# Editing a nanobody against ComFB

The target was the competence protein ComFB from Piscirickettsiaceae, possibly a single domain of it.

Target sequence: MAMDTVHNYYERLIFNEIKEKYGDNIDENQAADMACIALNRIAPRYIRYDIDMSFYMSTDEHWEIQKRVTKAVKKAYKKVKD

Starting nanobody, numbered straight along the chain: QVKLQQSGGGLVQPGGSLRLSCAASESISSALAAGWYRQAPGNQRELVATINKPGVIKYADSVKGRFTISRDNAKNTVYLQMNNLEPGDTAVYYCNLVYLNSDGVPVFYWGQGTQVTVSS

Predicted starting complex, target first:
């Protein structure tokens, strides 16, 4: 269904950051809590296909998005370890 | 893992030209974007030029009309042609490539850096 393609661009980036940077230090419930916290700290960008956004971004735009993700997930980690 | 090897650079007089090269160990046709950055001593690293997958190019205002980014997919190489060089262009120049990994997440690769010095 076409509606099933609608998602926030930041979801996959945040899930990957949690797994890659913090996965050894958290359980599944903490990871889910971190995802919620981090997603709520970044204004969502709703799209249907990631490639429609990522194809048109310059290197600096990709990097700025990654910096936002890194910061939001770091803050989420501190909150779940509090 | 993508490995980037830079070449070119060196010492040049004001008004001169240089061409920087950045050869990738994997196909650059699959990259989301390529870019050139520079860093002078005491300054932050700044964007010089970038080209995305469809071929849309952006330049820093300070280099517009003098520098040209290009790519050669057959040689897996990104270029920066620098004309009418000024002392203010003196910096270490870094190439950057962004690839999409198997999880759909952008991954960033950097070259080792190439010194460009413009002085008489």
């Amino acid at each position: 269904m076409a509606m099933d393609t609608v998602h926030n661009y930041y979801e996959r980036l945040i899930f990957n950051e949690i797994k890659e940077k913090y996965g050894d230090n958290i359980d599944e419930n903490q990871a889910a809590d971190m995802a919620c916290i981090a997603l709520n700290r970044i204004a969502p960008r709703y799209i249907r296909y990631d490639i429609d956004m990522s194809f048109y971004m310059s290197t600096d735009e990709h990097w700025e998005i990654q910096k936002r993700v890194t910061k939001a997930v770091k803050k989420a980690y501190k909150k779940v370890k509090d | 893992q993508v490995k980037l090897q830079q070449s070119g650079g060196g010492l040049v007089q004001p008004g001169g030209s240089l061409r920087l090269s950045c050869a990738a160990s994997e196909s650059i046709s699959s990259a989301l974007a390529a870019g050139w950055y520079r860093q002078a001593p005491g300054n932050q690293r700044e964007l010089v030029a970038t080209i995305n997958k469809p071929g849309v190019i952006k330049y820093a205002d300070s280099v517009k009309g003098r520098f040209t980014i290009s790519r050669d997919n057959a040689k897996n190489t990104v270029y920066l042609q620098m004309n009418n060089l000024e002392p203010g262009d003196t910096a270490v120049y870094y190439c950057n490539l962004v690839y999409l990994n198997s999880d759909g997440v952008p991954v960033f690769y950097w070259g080792q850096g190439t010194q460009v010095t413009v002085s008489s």

Every structure and every effect on binding described here was predicted by computer, and none was measured.

1. The first variant, G35N, gave a side chain to a CDR1 glycine that only grazed the target's T59. It was predicted to bind far worse than the starting design, which remained the baseline. No reliable complex emerged, so the new contacts were unknown. One plausible reading is that the space beside T59 was too tight for asparagine.

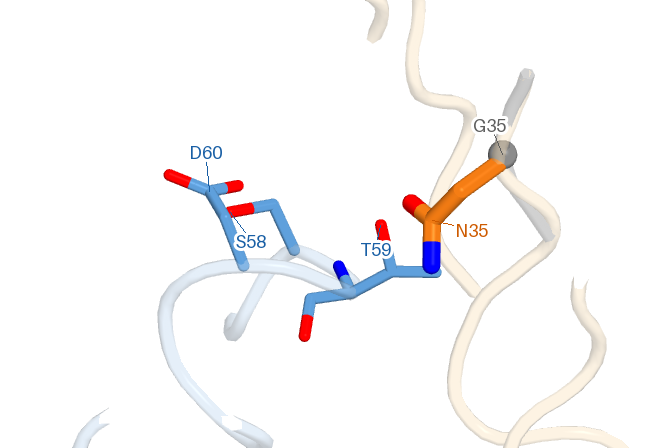
G35N overlaid on the baseline pose near target S58, T59 and D60, with the old residue in gray, the new side chain in orange and target residues in blue. Here and below, any dashes link polar atoms that lie close in one sampled model; some don't hold up in repeat predictions, and the text doesn't count them.

2. In L32V/N96T/G104D, the binder's L32 in CDR1 had rested against target S54, F55 and H62. In CDR3, N96 had met target T59 and G104 had brushed R12. Predicted binding was much worse, with no dependable placement on the target. Valine may have been too short to fill the leucine's place, but any of the edits could have been responsible.

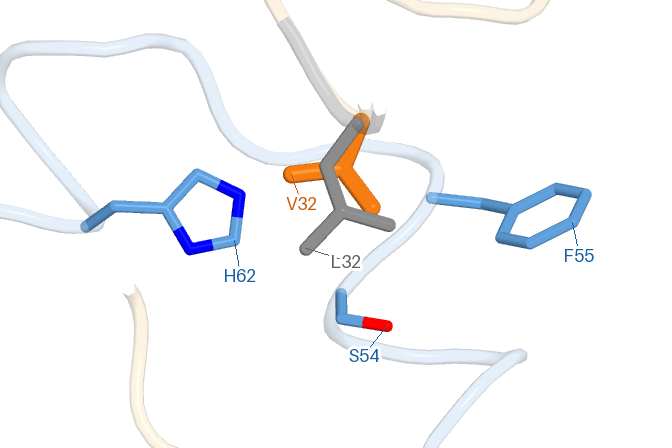
L32V superimposed on the baseline pose, with target S54, F55 and H62.

3. T50A/N52I/G104D paired the same glycine edit with changes in CDR2. The binder's T50 had touched target S58 and hydrogen-bonded to both the side chain and backbone of T59, while N52 lay against target Y56 and hydrogen-bonded to its backbone. This variant was predicted to bind far worse, and its position was uncertain. Neither alanine nor isoleucine has a side chain that can hydrogen-bond, which offers a likely, though untested, explanation.

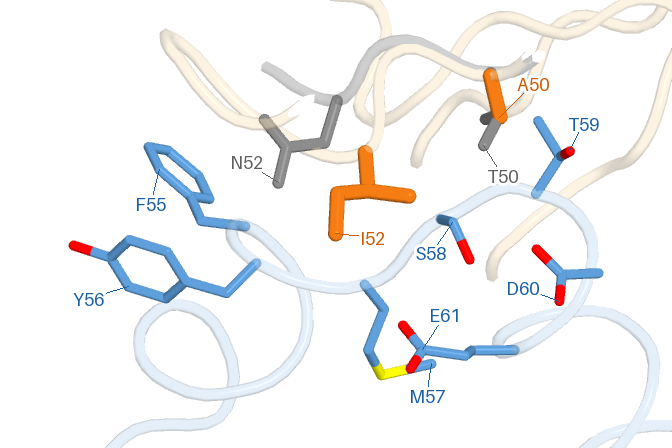
T50A and N52I on the baseline pose, beside target Y56, S58 and T59.

4. L32I/N52P rearranged the branching of the leucine next to target S54, F55 and H62, and put proline in place of the asparagine bonded to the target's Y56 backbone. The pair was expected to bind much worse and gave no trustworthy complex. Proline lacks asparagine's amide and restricts the loop, but this variant alone could not separate its effect from that of isoleucine.

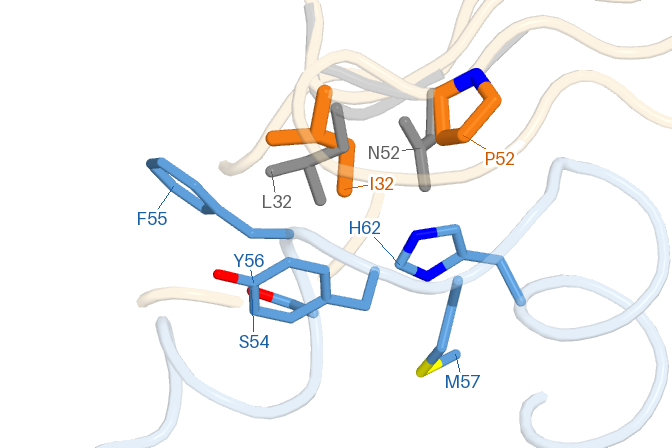
L32I and N52P overlaid on the baseline pose, with target S54, F55, Y56 and H62.

5. N52P was then tried by itself, again replacing the binder's partner for target Y56. The prediction was for worse binding, though by less than with the pair. The docking remained uncertain. Proline was evidently harmful on its own, perhaps because the hydrogen bond was lost or because CDR2 changed shape.

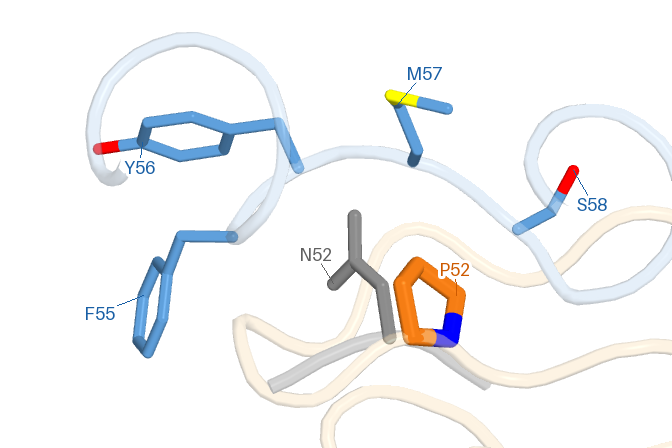
N52P near target F55, Y56, M57 and S58.

6. K58L/G104Y replaced a CDR2 lysine that hydrogen-bonded to target S58 and formed a salt bridge with D60, along with the glycine at the edge of target R12. Modelled binding became far worse, and no convincing arrangement was found. Leucine can reproduce neither of the lysine's polar interactions, although the bulk of the new tyrosine could also have mattered.

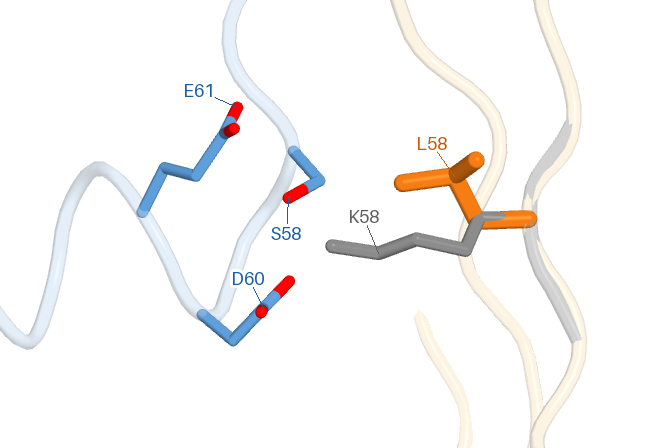
K58L placed on the baseline pose, with target S58, D60 and E61.

7. L32V/G35S/D103R shortened the leucine beside target S54, F55 and H62 and enlarged the glycine near T59. It also reversed the charge of the binder's D103, in CDR3, which made light contact with target R12, N16 and K19. The result was predicted to bind far worse, without a well-defined complex. An arginine might have been repelled by R12 and K19, but the CDR1 edits were suspects too.

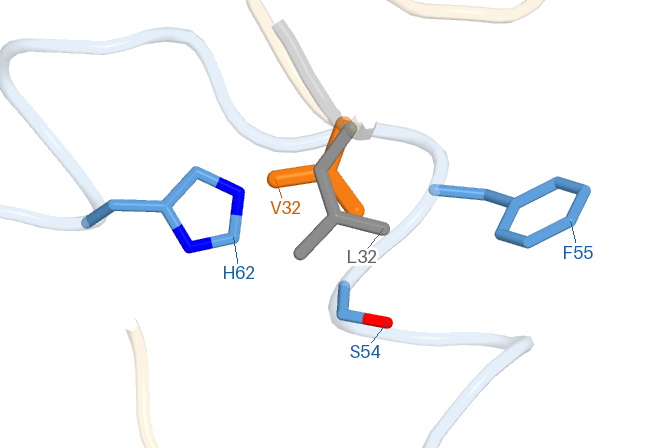
L32V from this variant, overlaid on the baseline pose beside target S54, F55 and H62.

8. N52D kept the shape of the asparagine bonded to target Y56 while turning its amide into a carboxylate. That single edit was enough for a prediction of much worse binding, and the binder could not be placed reliably. Asparagine can donate a hydrogen bond to a backbone carbonyl and charged aspartate cannot, so this position probably needed the amide's chemistry as well as its size.

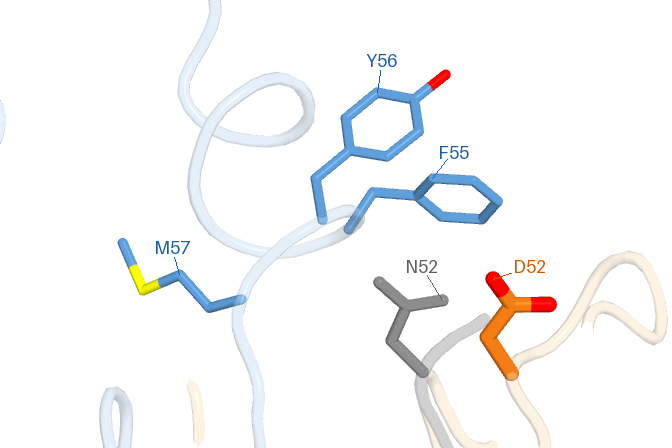
N52D next to target F55, Y56 and M57.

9. L32F/V98S put an aromatic ring where leucine had met target S54, F55 and H62, and a small polar residue where the CDR3 valine had met target T59 and H62. The variant was predicted to bind far worse and had no clear binding mode. Crowding at 32 or lost nonpolar contact at 98 could each account for that, since both altered the surface facing H62.

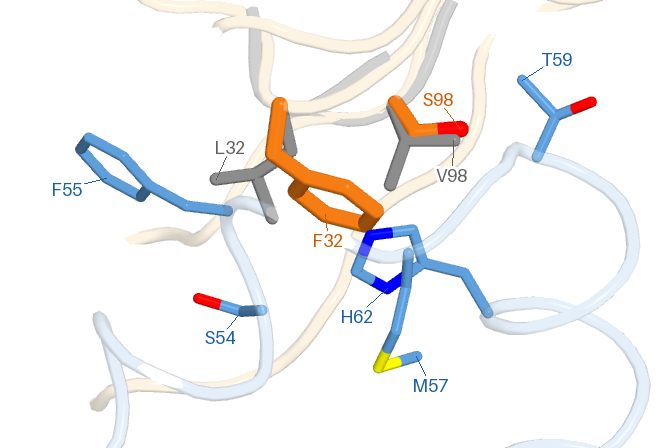
L32F and V98S on the baseline pose, around target F55, T59 and H62.

10. A33N/N52I/K53M changed the CDR1 alanine lying against target S58 and T59, the asparagine bonded to Y56, and the CDR2 lysine resting on F55. Computed binding was far worse, with the geometry unresolved. Losing the binder's N52 fitted the earlier single edits, so little could be concluded about positions 33 and 53.

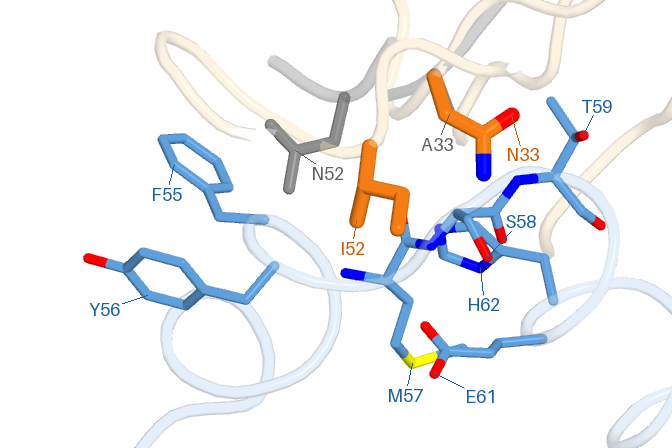
A33N and N52I superimposed on the baseline pose, with target Y56, S58 and T59.

11. N52F/K53I/V98S made the binder's contacts with target Y56 and F55 more hydrophobic, and its contact with T59 and H62 more polar. This combination was expected to bind much worse, and no credible complex formed in the model. Phenylalanine could in principle stack with Y56, but it cannot supply the side-chain hydrogen bond. Its share of the loss was not isolated.

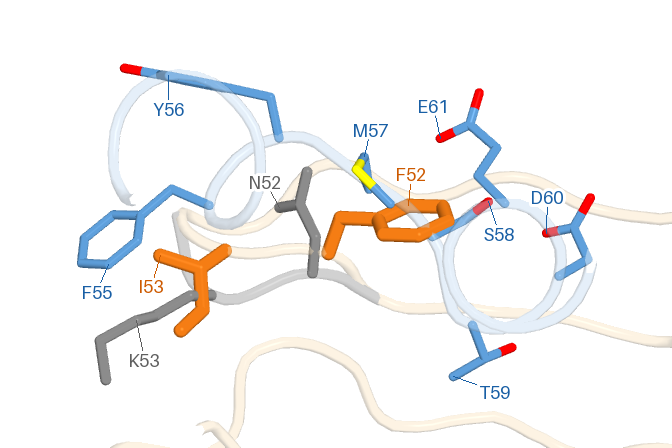
N52F and K53I overlaid on the baseline pose, near target F55 and Y56.

12. N52H/V56I offered target Y56 a histidine in place of asparagine and enlarged the binder's V56, a CDR2 residue with no consistent target contact. The prediction was far worse binding, with an uncertain orientation. Histidine can donate a hydrogen bond, so if position 52 was the cause, a donor probably also had to have the right size and reach.

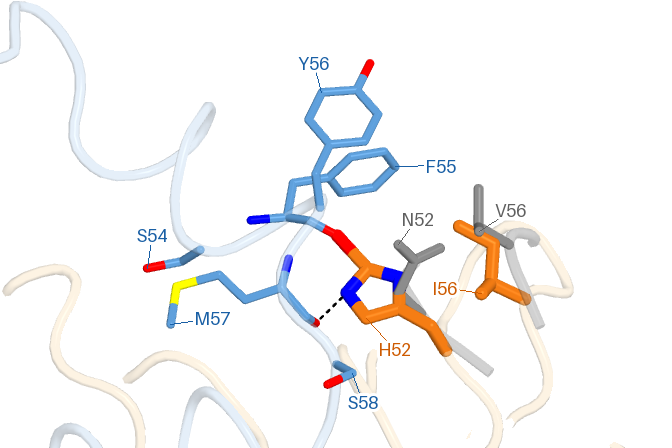
N52H and V56I with target F55, Y56 and M57.

13. F108Y added a hydroxyl to the CDR3 phenylalanine that sat against target H62, W63 and Q66. Small as the edit was, the variant was predicted to bind far worse. With no dependable structure the reason stayed open, but the hydroxyl may have lacked room or a hydrogen-bonding partner against this helix.

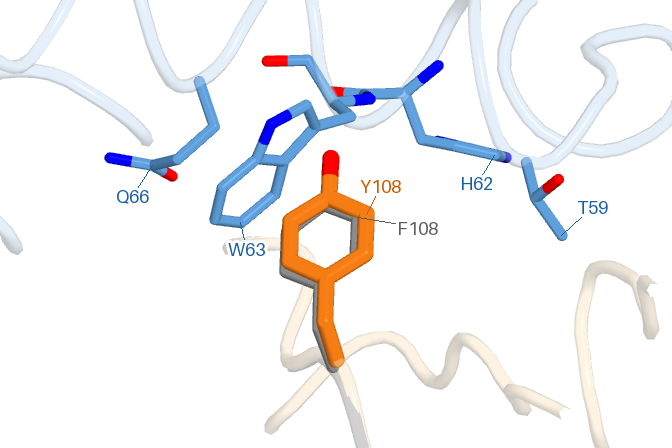
F108Y on the baseline pose, beside target H62, W63 and Q66.

14. P106W introduced a large aromatic side chain at a CDR3 proline that only skimmed target Y9, L13 and H62. Modelled binding was worse, and the new contacts could not be trusted. Tryptophan may have been too large for the gap, or the loop may have relied on proline's rigidity.

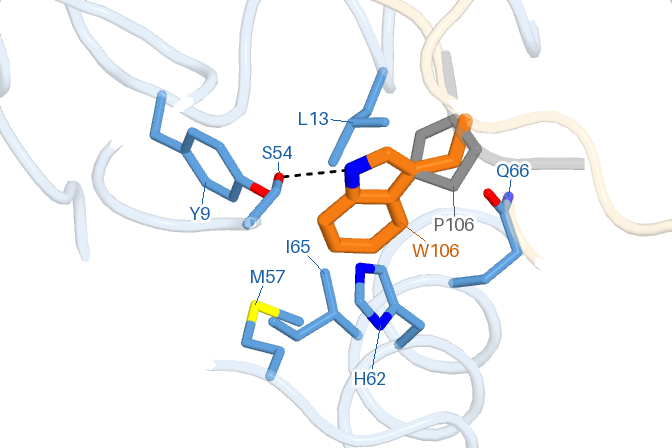
P106W among target Y9, L13, H62 and Q66.

15. A33V/G35N enlarged both the alanine touching target S58 and T59 and the glycine just within reach of T59. Together they were predicted to bind much worse, leaving the complex poorly defined. G35N had already done similar harm alone, so valine's effect was unknown, beyond its failure to compensate.

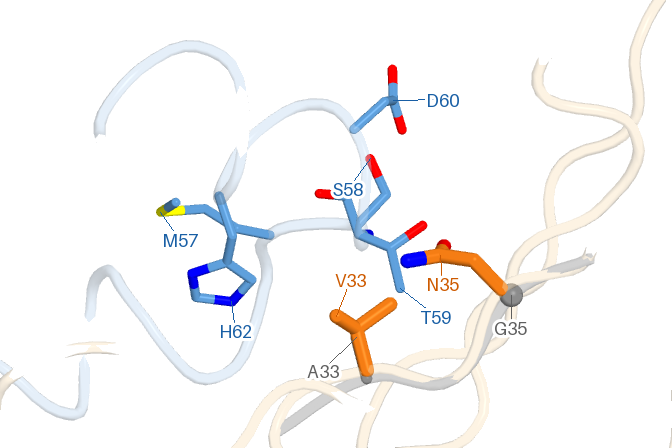
A33V and G35N overlaid on the baseline pose, around target S58, T59 and D60.

16. L32I, on its own, swapped the leucine against target S54, F55 and H62 for its isomer. This variant was predicted to bind better and became the baseline. Isoleucine kept the same partners. Elsewhere, the binder's P106 settled against target L13, while A33 lost contact with target S58. The contacts did not clearly explain the gain, though the different branching may have fitted more snugly. In hindsight, the loss with L32I/N52P probably came from the proline.

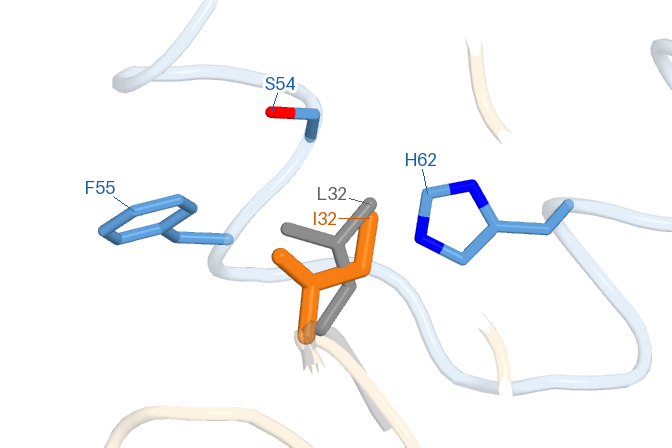
L32I against target S54, F55 and H62.

17. P54I/D103Y was built on the L32I baseline, where the CDR2 proline touched target Y56 and the backbone of D103 hydrogen-bonded to target R12. Predicted binding improved, and both edits were carried forward. Isoleucine stayed against Y56. Tyrosine retained the backbone bond and also lay against target R12 and N16. An aromatic ring can cover the long side chain of an arginine, which may have helped, but neither edit was tested alone.

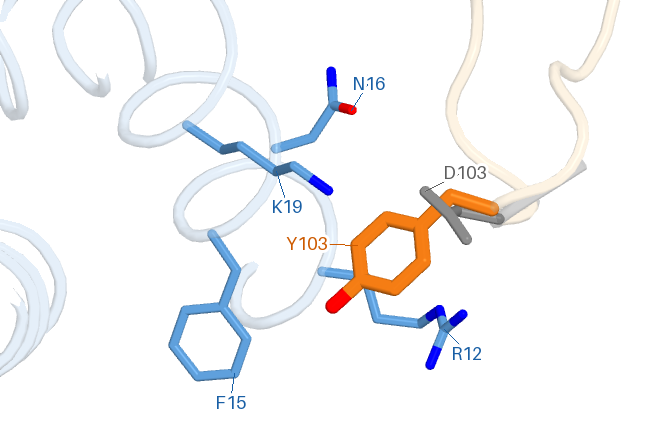
D103Y with target R12, F15, N16 and K19.

18. I54V/Y103F/F108L trimmed the isoleucine on target Y56, removed the hydroxyl from the tyrosine on R12 and N16, and replaced the phenylalanine on H62, W63 and Q66. The variant was expected to bind better and took over as the baseline. V54 kept its contact with Y56, and F103 stayed against R12 and N16 but lost the backbone hydrogen bond. L108 touched H62 and W63 without reaching Q66. The binder's framework residues Y37 and R45 now met target W63, and N96 made close contact with T59, while V98 drew away from T59 and P106 from L13. The smaller leucine may have let the framework approach W63, although credit could not be assigned to one edit.

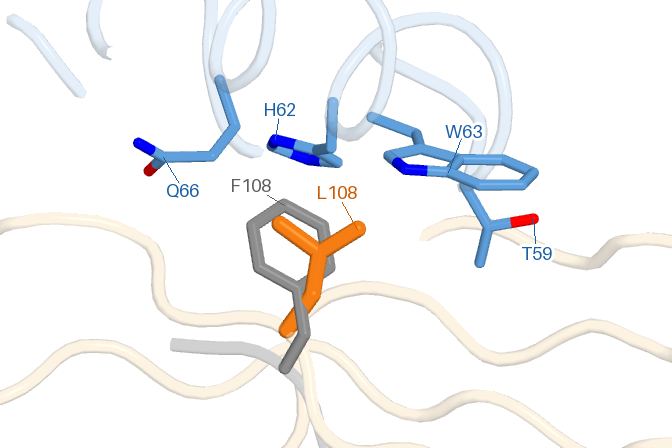
F108L beside target T59, H62, W63 and Q66.

19. N96T replaced the CDR3 asparagine that sat against target T59 with a shorter, branched residue. Binding was predicted to be far worse, so the baseline was kept. No reliable complex was obtained, but threonine may have fitted poorly beside T59 or disturbed the base of the loop. This edit could also have contributed to the loss with L32V/N96T/G104D.

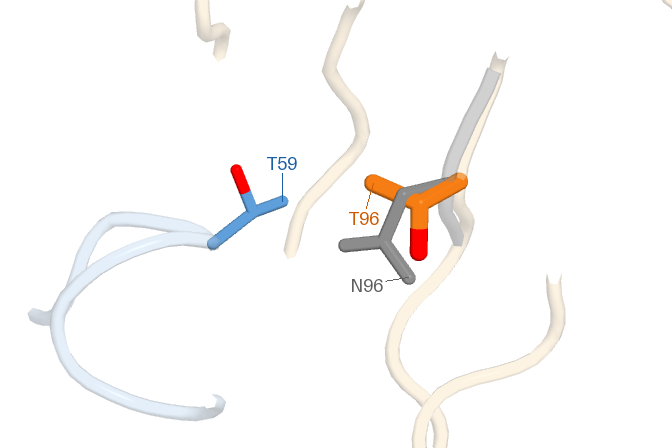
N96T superimposed on the baseline pose, next to target T59.

The best design overall was variant 18, which differed from the start by L32I/P54V/D103F/F108L. It was predicted to bind far better than the starting nanobody, and its interface was modelled with confidence.

Final sequence: QVKLQQSGGGLVQPGGSLRLSCAASESISSAIAAGWYRQAPGNQRELVATINKVGVIKYADSVKGRFTISRDNAKNTVYLQMNNLEPGDTAVYYCNLVYLNSFGVPVLYWGQGTQVTVSS

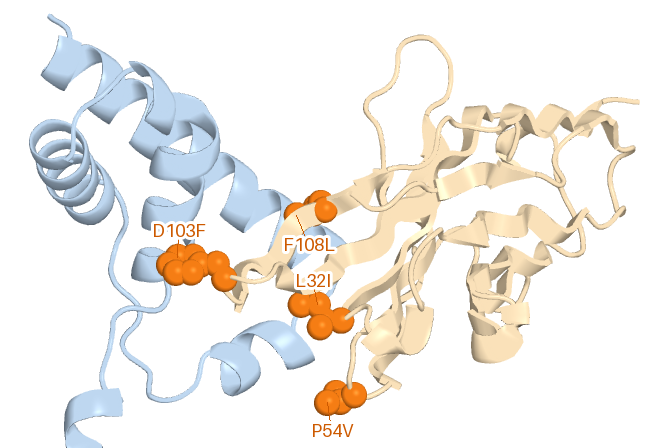
The whole final complex, with the target in pale blue, the binder in pale orange and the side chains that differ from the start as orange spheres.

For this target, the predictions favored a precise polar fit along its stretch from F55 to D60. The binder's N52 hydrogen-bonded to the Y56 backbone, and every variant replacing it fared worse. Binder Y37 and T50 hydrogen-bonded to target T59, and K58 paired with target S58 and D60, though these were never changed singly. Near T59, the predictions supported keeping glycine at binder position 35 and asparagine at 96.

Around that polar core, they favored nonpolar side chains of well-matched size. Isoleucine at 32, facing target S54, F55 and H62, was the only gain traced to a single edit. Valine at 54 against target Y56, an aromatic ring at 103 against R12 and N16, and leucine at 108 against H62 and W63 were supported in combination. The binder's V98 and P106 also met target H62, and V105 covered R12, L13 and N16. The clearest edits to avoid were those predicted to weaken binding on their own: G35N, N52D, N52P, N96T, P106W and F108Y.